Client: The target is a DUF3081 domain-containing protein from Alteromonadaceae: MKNDIDSKFILSVFDKIIQHGEKKGEEHFLMGIKVYTDFDGYTLFVEDAQVQLNFGFHNKYHFNYEKEEHCEKFIKKLKAIDDEY

The starting nanobody, numbered sequentially rather than by an antibody scheme, is: EVQLVESGGGLVKPGGSLRLSCAASGFTDDIIIMAWFRQAPGKEREFVSAIITRRYIPYADSVKGRFTISRDNAKNSLYLQMNSLRAEDTAVYYCAADIATSDSIFDDGNTVWGQGTLVTVSS

Computed backbone of the complex, before any changes:
Amino acid sequence: MKNDIDSKFILSVFDKIIQHGEKKGEEHFLMGIKVYTDFDGYTLFVEDAQVQLNFGFHNKYHFNYEKEEHCEKFIKKLKAIDDEY
Amino acid sequence: EVQLVESGGGLVKPGGSLRLSCAASGFTDDIIIMAWFRQAPGKEREFVSAIITRRYIPYADSVKGRFTISRDNAKNSLYLQMNSLRAEDTAVYYCAADIATSDSIFDDGNTVWGQGTLVTVSS
């Protein structure tokens, strides 16, 4: 399951959320996932209630979560978005 | 590996225009993101613009409305159209690419930089 997740996948899902999600201010929401950026414009955040993934230009990813099951559910939500759209 | 070569820099008067090019060669299928950065003398390198996704193409606030980034996938080239140039735009402009080194986001990627092209905006 984790082996299916690469930077191209994350960027594809981010793009789909921007395209299809509900825009609230500078944030977009789709299927339980929120996306936004910081003030520099190129650090991306993809998150649900329990997991935050940030992604910078230098192809560096930081997952912030407490439990492995939270990360697994988060990844399933991303895959569901990718499959739906 | 991937190599990036910038061109198009030069001397231009305030209010002028210049178009920068960045040609990518090598294993270009590994390129995830392409971007422009710049570095003025005595300052830290700063972000100018990137094509992050088809729909998310951020610009630094200082260049919004004046600079336009574009990409020609057939030529593996990145462009920066710079209009209404100001003295503060004087810098070495660098093309950068983020390269996937693995199929997993749990592994680090890598950034490749070009040699830079000098843009001088002066009377």

Consultant: Every structure and outcome here is a computed view of the interface, not a laboratory measurement.

Client: The first mutant changes binder Ile105 to Val and Gly109 to His. Ile105 pairs backbones with target Ile5 and touches Asp6, Ile10, Tyr61 and Phe63; Gly109 grazes target Asn59. What happens?

Consultant: Predicted affinity is about unchanged, so the starting design remains the current lead. Val105 loses the backbone hydrogen bond and target Tyr61, while His109 reaches that tyrosine and hydrogen-bonds to target Ser7. Gains may offset losses.

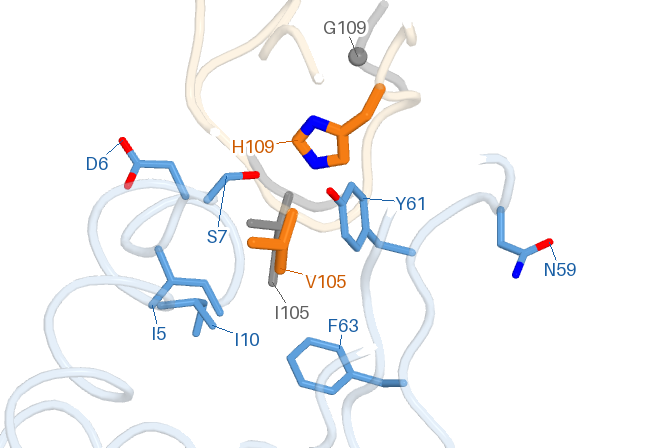
Ile105 to Val and Gly109 to His, old side chains gray and new orange, with target residues including Ile5, Ser7 and Tyr61 in blue. Dashes in these pictures mark polar contacts in a single prediction; the discussion ignores those that don't recur across predictions.

Client: What about Ile32 to Thr with Ile105 to Asn? Binder Ile32, in CDR1, only skims target Ser7, Leu11 and Asn59.

Consultant: The prediction is roughly level, and neither is kept. Thr32 meets target Lys8 and Leu11, while Asn105 merely brushes Tyr61. This suggests that Ile105's contacts are replaceable.

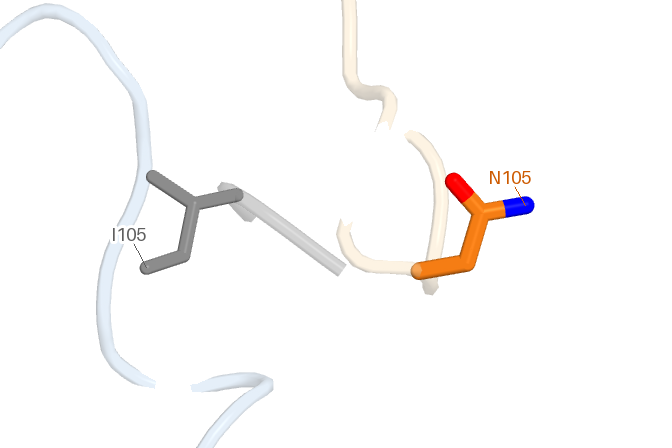
Ile105 to Asn, with the old binder laid onto the new pose and no target residue close enough to draw.

Client: And Arg55 to Tyr with Pro58 to His, in CDR2? Arg55 forms a salt bridge with target Asp15 and a hydrogen bond to Gln19; Pro58 rests on target Gly41.

Consultant: That is a far poorer predicted binder. It has no reliable modelled placement, so new contacts are unknown. Losing a polar partner for Asp15 or crowding Gly41 could be responsible.

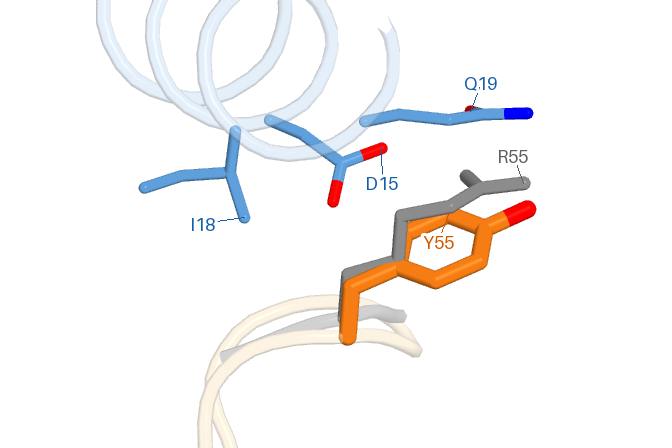
Arg55 to Tyr beside target Asp15, Ile18 and Gln19.

Client: In CDR3, what of Asp98 to Tyr, Ala100 to Leu and Asp108 to Glu? Asp98 touches target Phe57 and hydrogen-bonds to the backbone of His58 and Asn59. Ala100 grazes target Ser7 and Asn59, and Asp108 grazes Lys60.

Consultant: They roughly tie with the current lead, which stays. Tyr98 lies against target Gly56 and Phe57, Leu100 hardly reaches Ser7, and Glu108 contacts Lys60. Added packing may compensate for the lost hydrogen bonds.

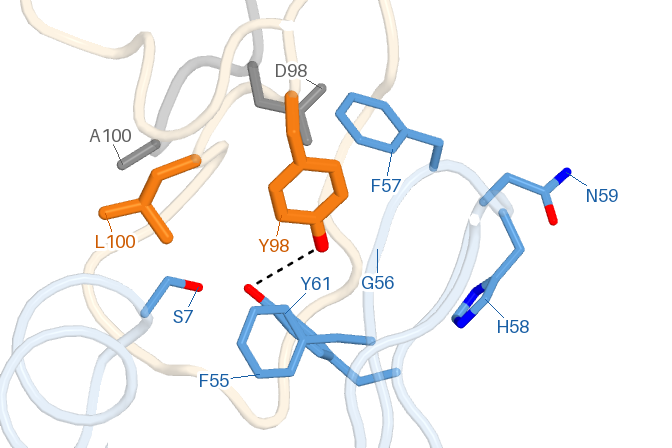
Asp98 to Tyr and Ala100 to Leu near target Ser7, Gly56, Phe57 and Asn59.

Client: How about Tyr56 to Asn, Ser104 to Thr and Ile105 to Tyr? Binder Tyr56 contacts target Phe14 and Leu44 and hydrogen-bonds to Thr37 and the Gly41 backbone. Ser104 skims the target's N-terminal stretch, where Ile105 sits.

Consultant: Predicted affinity decreases sharply, with no dependable pose. Removing Tyr56's ring from a partly hydrophobic site is a plausible cause, though the other substitutions may contribute.

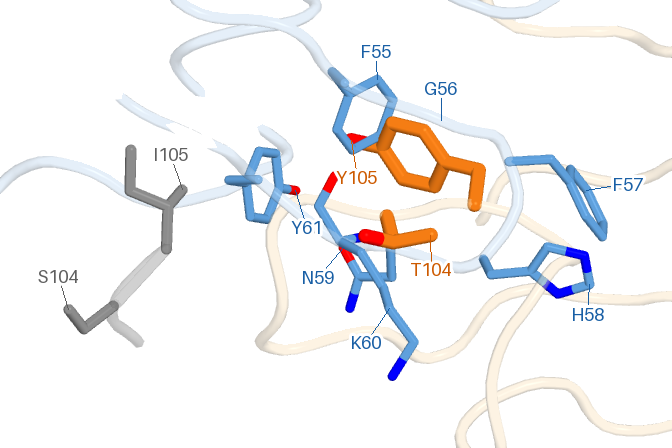
Ile105 to Tyr and Ser104 to Thr, laid onto the earlier design's pose, with target Phe55 through Tyr61.

Client: Take Ile32 to Leu, Ile52 to Trp and Asp98 to Tyr. Ile32 makes only glancing contacts, Ile52 in CDR2 just reaches target Leu11, Tyr42 and Leu44, and Asp98 holds the target's Phe57 loop.

Consultant: This mutant comes out ahead in the prediction and becomes the current lead. Trp52 spans target Thr37, Tyr42, Thr43, Leu44 and Phe57. Leu32 settles against target Ser7, Lys8 and Leu11, and Tyr98 against Phe55, Gly56 and Phe57. The large indole probably fills space that isoleucine leaves empty, but no substitution is isolated here.

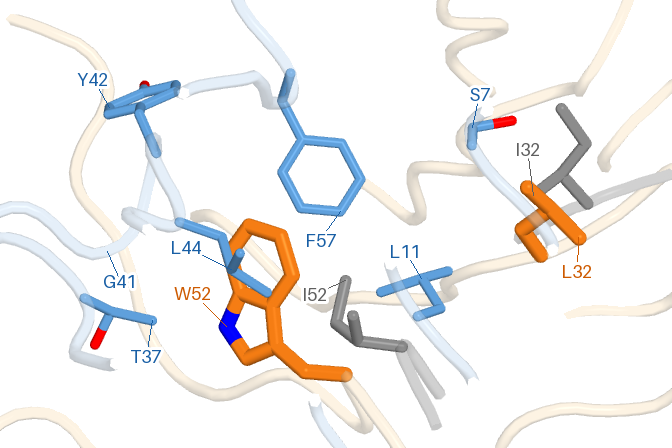
Ile52 to Trp and Ile32 to Leu with target Ser7, Leu11, Thr37, Tyr42, Leu44 and Phe57.

Client: Suppose we change Trp52 to Ile, at that same patch, and Tyr56 to His? Tyr56 now touches target Phe14 and Ile18 and hydrogen-bonds to Thr37.

Consultant: The result is a poorer predicted binder. Ile52 retains only target Tyr42 and Leu44. His56 bonds to the target's Gly41 backbone instead of Thr37 and loses Ile18. Both smaller side chains seem to cover this surface less well.

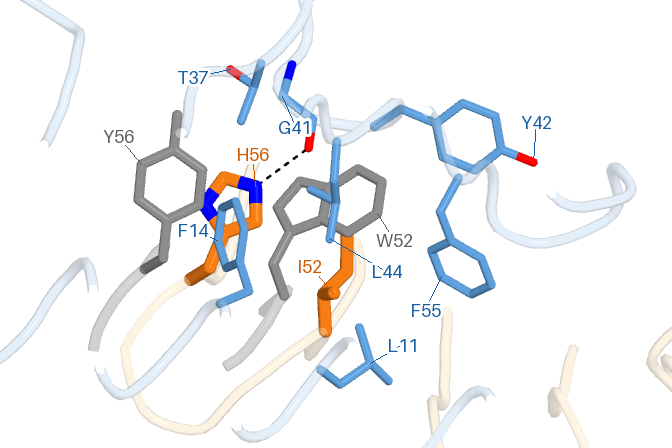
Trp52 to Ile and Tyr56 to His with target Phe14, Thr37, Gly41, Tyr42 and Leu44.

Client: What follows from Arg54 to Tyr, Ser102 to Thr and Phe106 to Met? Arg54 and Ser102 graze target Asp15 and Asp6 respectively, while Phe106 lies against target Lys2 and Phe63.

Consultant: A large decrease in predicted affinity. Tyr54 stays peripheral, Thr102 makes no lasting contact, and Met106 only brushes target Tyr61. Losing Phe106's aromatic packing is the likeliest explanation.

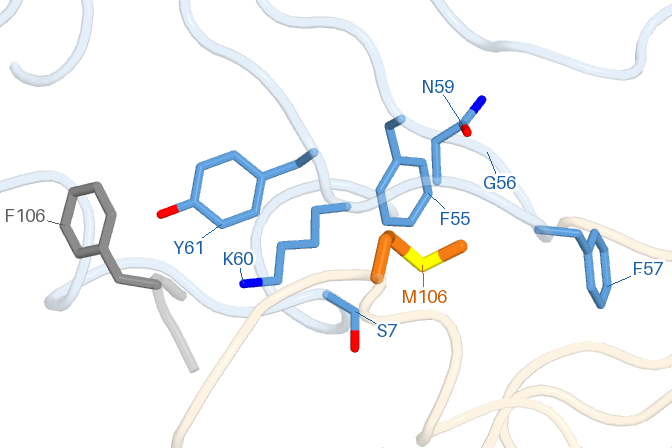
Phe106 to Met, with the old binder laid onto the new pose, near target Phe55, Lys60 and Tyr61.

Client: And Arg55 to Asn with Asp103 to Gly? Arg55 still engages target Asp15 and Gln19; Asp103 skims target Asn3, Ile5 and Asp6.

Consultant: Predicted affinity increases, and both join the current lead. Asn55 hydrogen-bonds to Asp15 and touches Gln19, so the salt bridge appears dispensable. Gly103 makes little contact, though removing a negative charge near Asp6 might help. The contacts alone don't explain the gain.

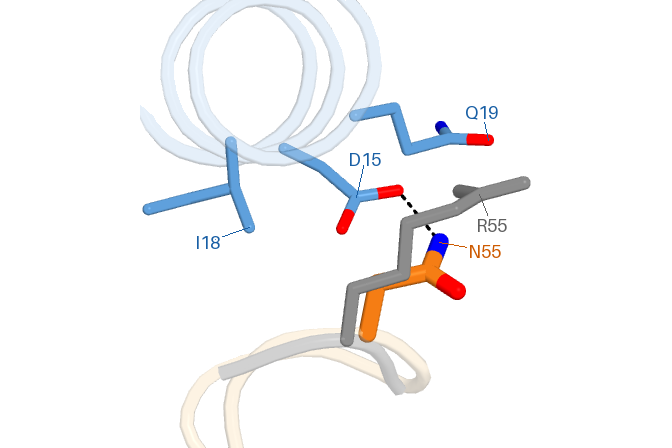
Arg55 to Asn beside target Asp15, Ile18 and Gln19.

Client: What about Ile33 to Phe and Ile105 to Pro? Ile33, in CDR1, touches target Leu11 and Phe57. Ile105 pairs backbones with target Ile5 and contacts Asp6, Ser7, Ile10 and Phe55.

Consultant: This is a better predicted binder, carried forward as the current lead. Phe33 keeps the old contacts and adds target Phe55 and Gly56. Pro105, which has no backbone NH, loses the pairing and makes only light contact. The ring's extra reach may supply the gain, although proline could also help by stiffening CDR3.

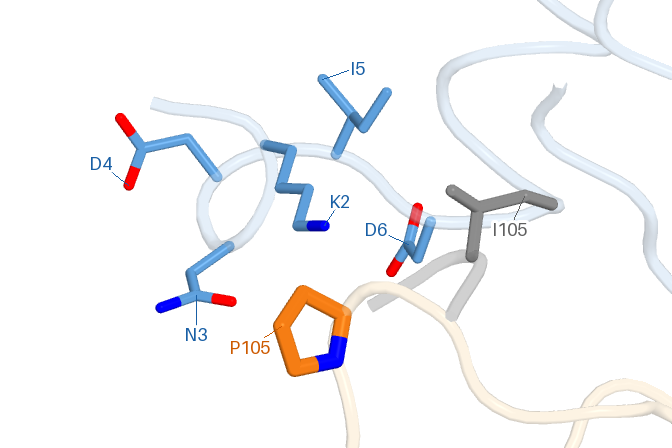
Ile105 to Pro, with the old binder laid onto the new pose, near target Lys2 through Asp6.

Client: Then Tyr98 to Leu with Pro105 to Ile? Tyr98 covers target Phe55 and Gly56, and Pro105 grazes target Ile5, Asp6 and Tyr61.

Consultant: It comes out far behind in the prediction. Ile105 regains its backbone bond to Ile5, but Leu98 contacts only target Phe57, and binder Phe33 loses Gly56. Glycine leaves the target's backbone exposed, which may suit a flat ring better than a branched side chain.

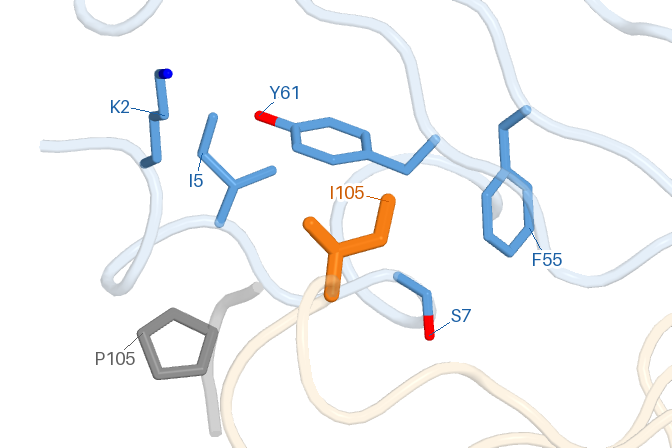
Pro105 to Ile, with the old binder laid onto the new pose, near target Ile5, Ser7, Phe55 and Tyr61.

Client: How do Leu32 to Tyr and Asn55 to Gly fare? Leu32 sits against target Ser7 and Lys8, and Asn55 against Asp15 and Gln19.

Consultant: Predicted affinity falls steeply, and the binder's placement is too uncertain to interpret. Tyrosine might crowd the target helix, while glycine removes the side chain facing Asp15. Either could matter.

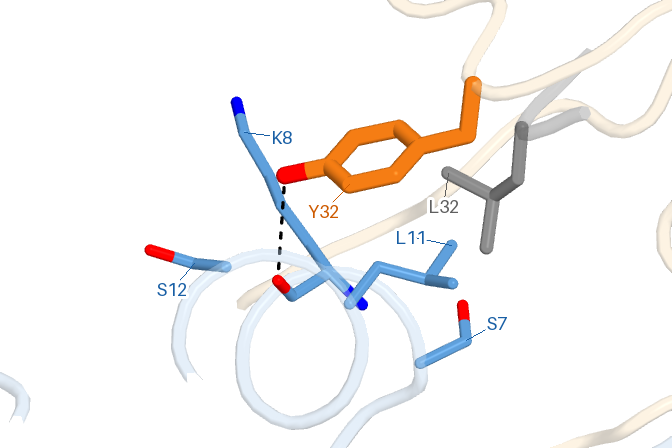
Leu32 to Tyr beside target Ser7, Lys8, Leu11 and Ser12.

Client: What of Trp52 to Tyr and Thr111 to Ile? Trp52 now covers target Thr37, Tyr42 through Leu44, Gly56 and Phe57. Thr111, in CDR3, touches target Phe57 and hydrogen-bonds to Asn59.

Consultant: They give a much poorer predicted binder. Tyr52 bonds to the target's Gly41 backbone but packs against only Leu44 and Phe57. Ile111 keeps Phe57 and loses the Asn59 bonds. The new hydrogen bond apparently cannot repay those losses.

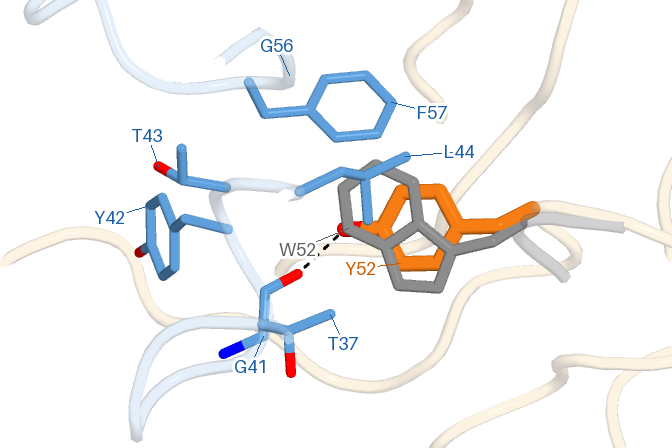
Trp52 to Tyr with target Thr37, Gly41, Tyr42, Leu44 and Phe57.

Client: Consider Trp52 to Ile, Asn55 to Arg and Asn110 to Leu. Trp52 fills that same patch, Asn55 bonds to target Asp15, and Asn110 skims target Asn59.

Consultant: The prediction puts this well behind the current lead. Arg55 restores the salt bridge and Leu110 stays marginal, but Ile52 holds only target Leu44, and framework Phe47 loses target Asp40 and Gly41. The missing indole probably matters most.

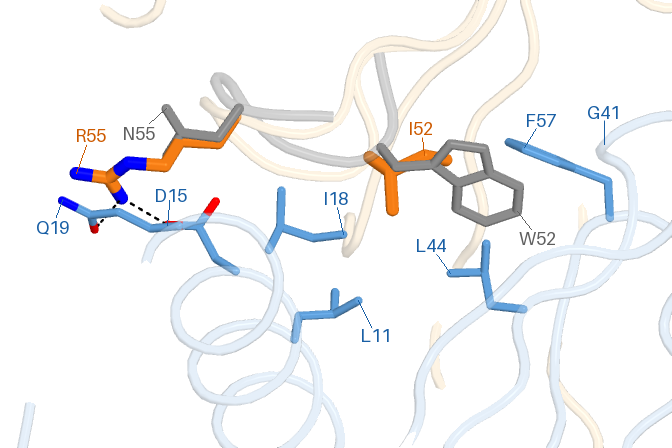
Trp52 to Ile and Asn55 to Arg with target Asp15, Gln19, Leu44 and Phe57.

Client: And Asn55 to Gln with Tyr56 to Met? Asn55 contacts target Asp15 and Gln19, and Tyr56 contacts target Phe14, Ile18 and Thr37.

Consultant: Predicted affinity decreases greatly. Gln55 touches target Ile18 and Gln19 but leaves Asp15. Met56 meets target Ile18 and Val35, giving up Phe14 and the Thr37 hydrogen bond. These flexible side chains seem to find neighbours without replacing the polar anchors.

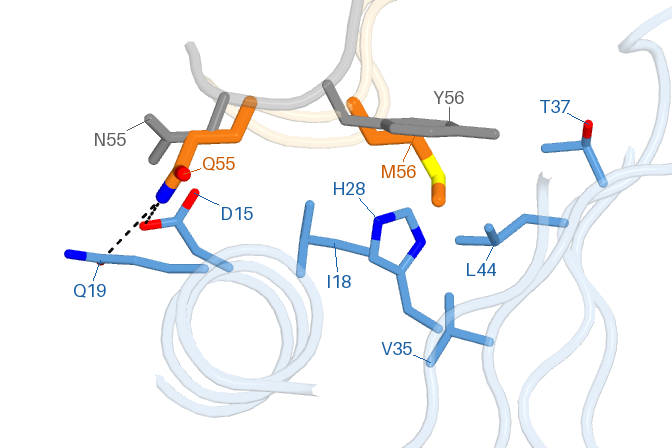
Tyr56 to Met and Asn55 to Gln with target Asp15, Ile18, Gln19, Val35 and Thr37.

Client: What about Trp52 to Tyr, Ala96 to Leu and Phe106 to Ser? Trp52 and Ala96 both touch target Phe57, while Phe106 contacts target Lys2, Ile5, Tyr61 and Phe63.

Consultant: This mutant is a far poorer predicted binder. Tyr52 bonds to the backbone of target Gly41 and Tyr42 but covers less surface. Leu96 finds no new partner, and Ser106 just grazes target Lys60. Reduced aromatic packing at both sites is the likely cost.

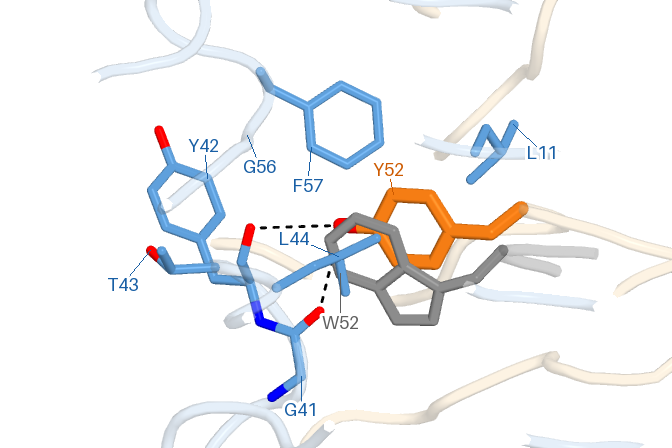
Trp52 to Tyr with target Leu11, Gly41, Tyr42, Leu44 and Phe57.

Client: How about Phe33 to Ile, Asn55 to Arg and Thr111 to Leu? Phe33 bridges target Leu11 and Phe55 through Phe57; Asn55 and Thr111 hydrogen-bond to target Asp15 and Asn59 respectively.

Consultant: It trails by a wide margin in the prediction. Arg55 regains the salt bridge, but Leu111 trades the Asn59 bonds for contact with target His58, and neither Ile33 nor binder Tyr98 reaches target Gly56. A looser fit around that loop may be responsible.

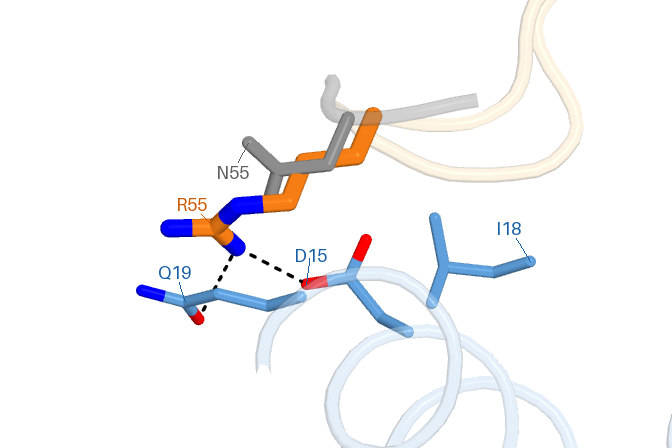
Asn55 to Arg beside target Asp15, Ile18 and Gln19.

Client: Which design is best overall?

Consultant: The current lead, carrying Ile32 to Leu, Ile33 to Phe, Ile52 to Trp, Arg55 to Asn, Asp98 to Tyr, Asp103 to Gly and Ile105 to Pro. It is a far better predicted binder than the start, with a confidently modelled interface: EVQLVESGGGLVKPGGSLRLSCAASGFTDDILFMAWFRQAPGKEREFVSAIWTRNYIPYADSVKGRFTISRDNAKNSLYLQMNSLRAEDTAVYYCAAYIATSGSPFDDGNTVWGQGTLVTVSS

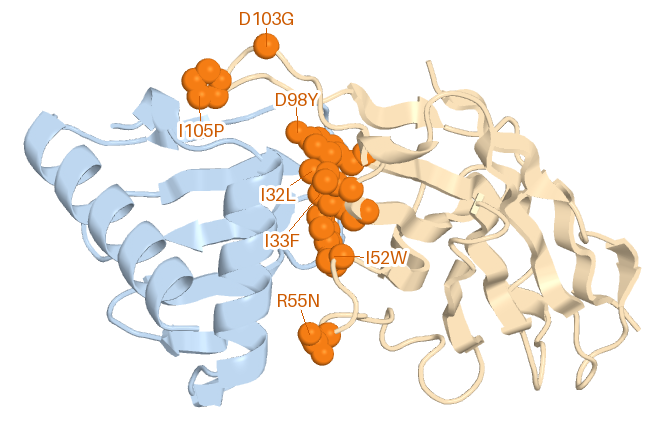
The whole final complex, target pale blue and binder pale orange, with side chains that differ from the start as orange spheres.

Client: What does this target want from a binder?

Consultant: The predictions favor aromatic coverage of the target's Phe55 to Phe57 stretch, supplied by binder Phe33, Trp52 and Tyr98, with Trp52 also reaching target Thr37 and Tyr42 through Leu44. Many poorer mutants lose the contact between binder position 33 and target Gly56, suggesting that these rings fit together. Binder Tyr56 against target Phe14 and Ile18, and binder Phe106 against target Tyr61 and Phe63, extend that packing.

They also favor compact polar side chains alongside: binder Asn55 for target Asp15, and binder Thr111 for target Asn59. Binder positions 32 and 105 accept several residues, though mutants with tyrosine at either fare badly.

Because the substitutions come in groups, individual preferences are inferences. On that basis, avoid shrinking the interface aromatics, making position 111 hydrophobic, or giving up ring packing to recover a salt bridge or backbone hydrogen bond.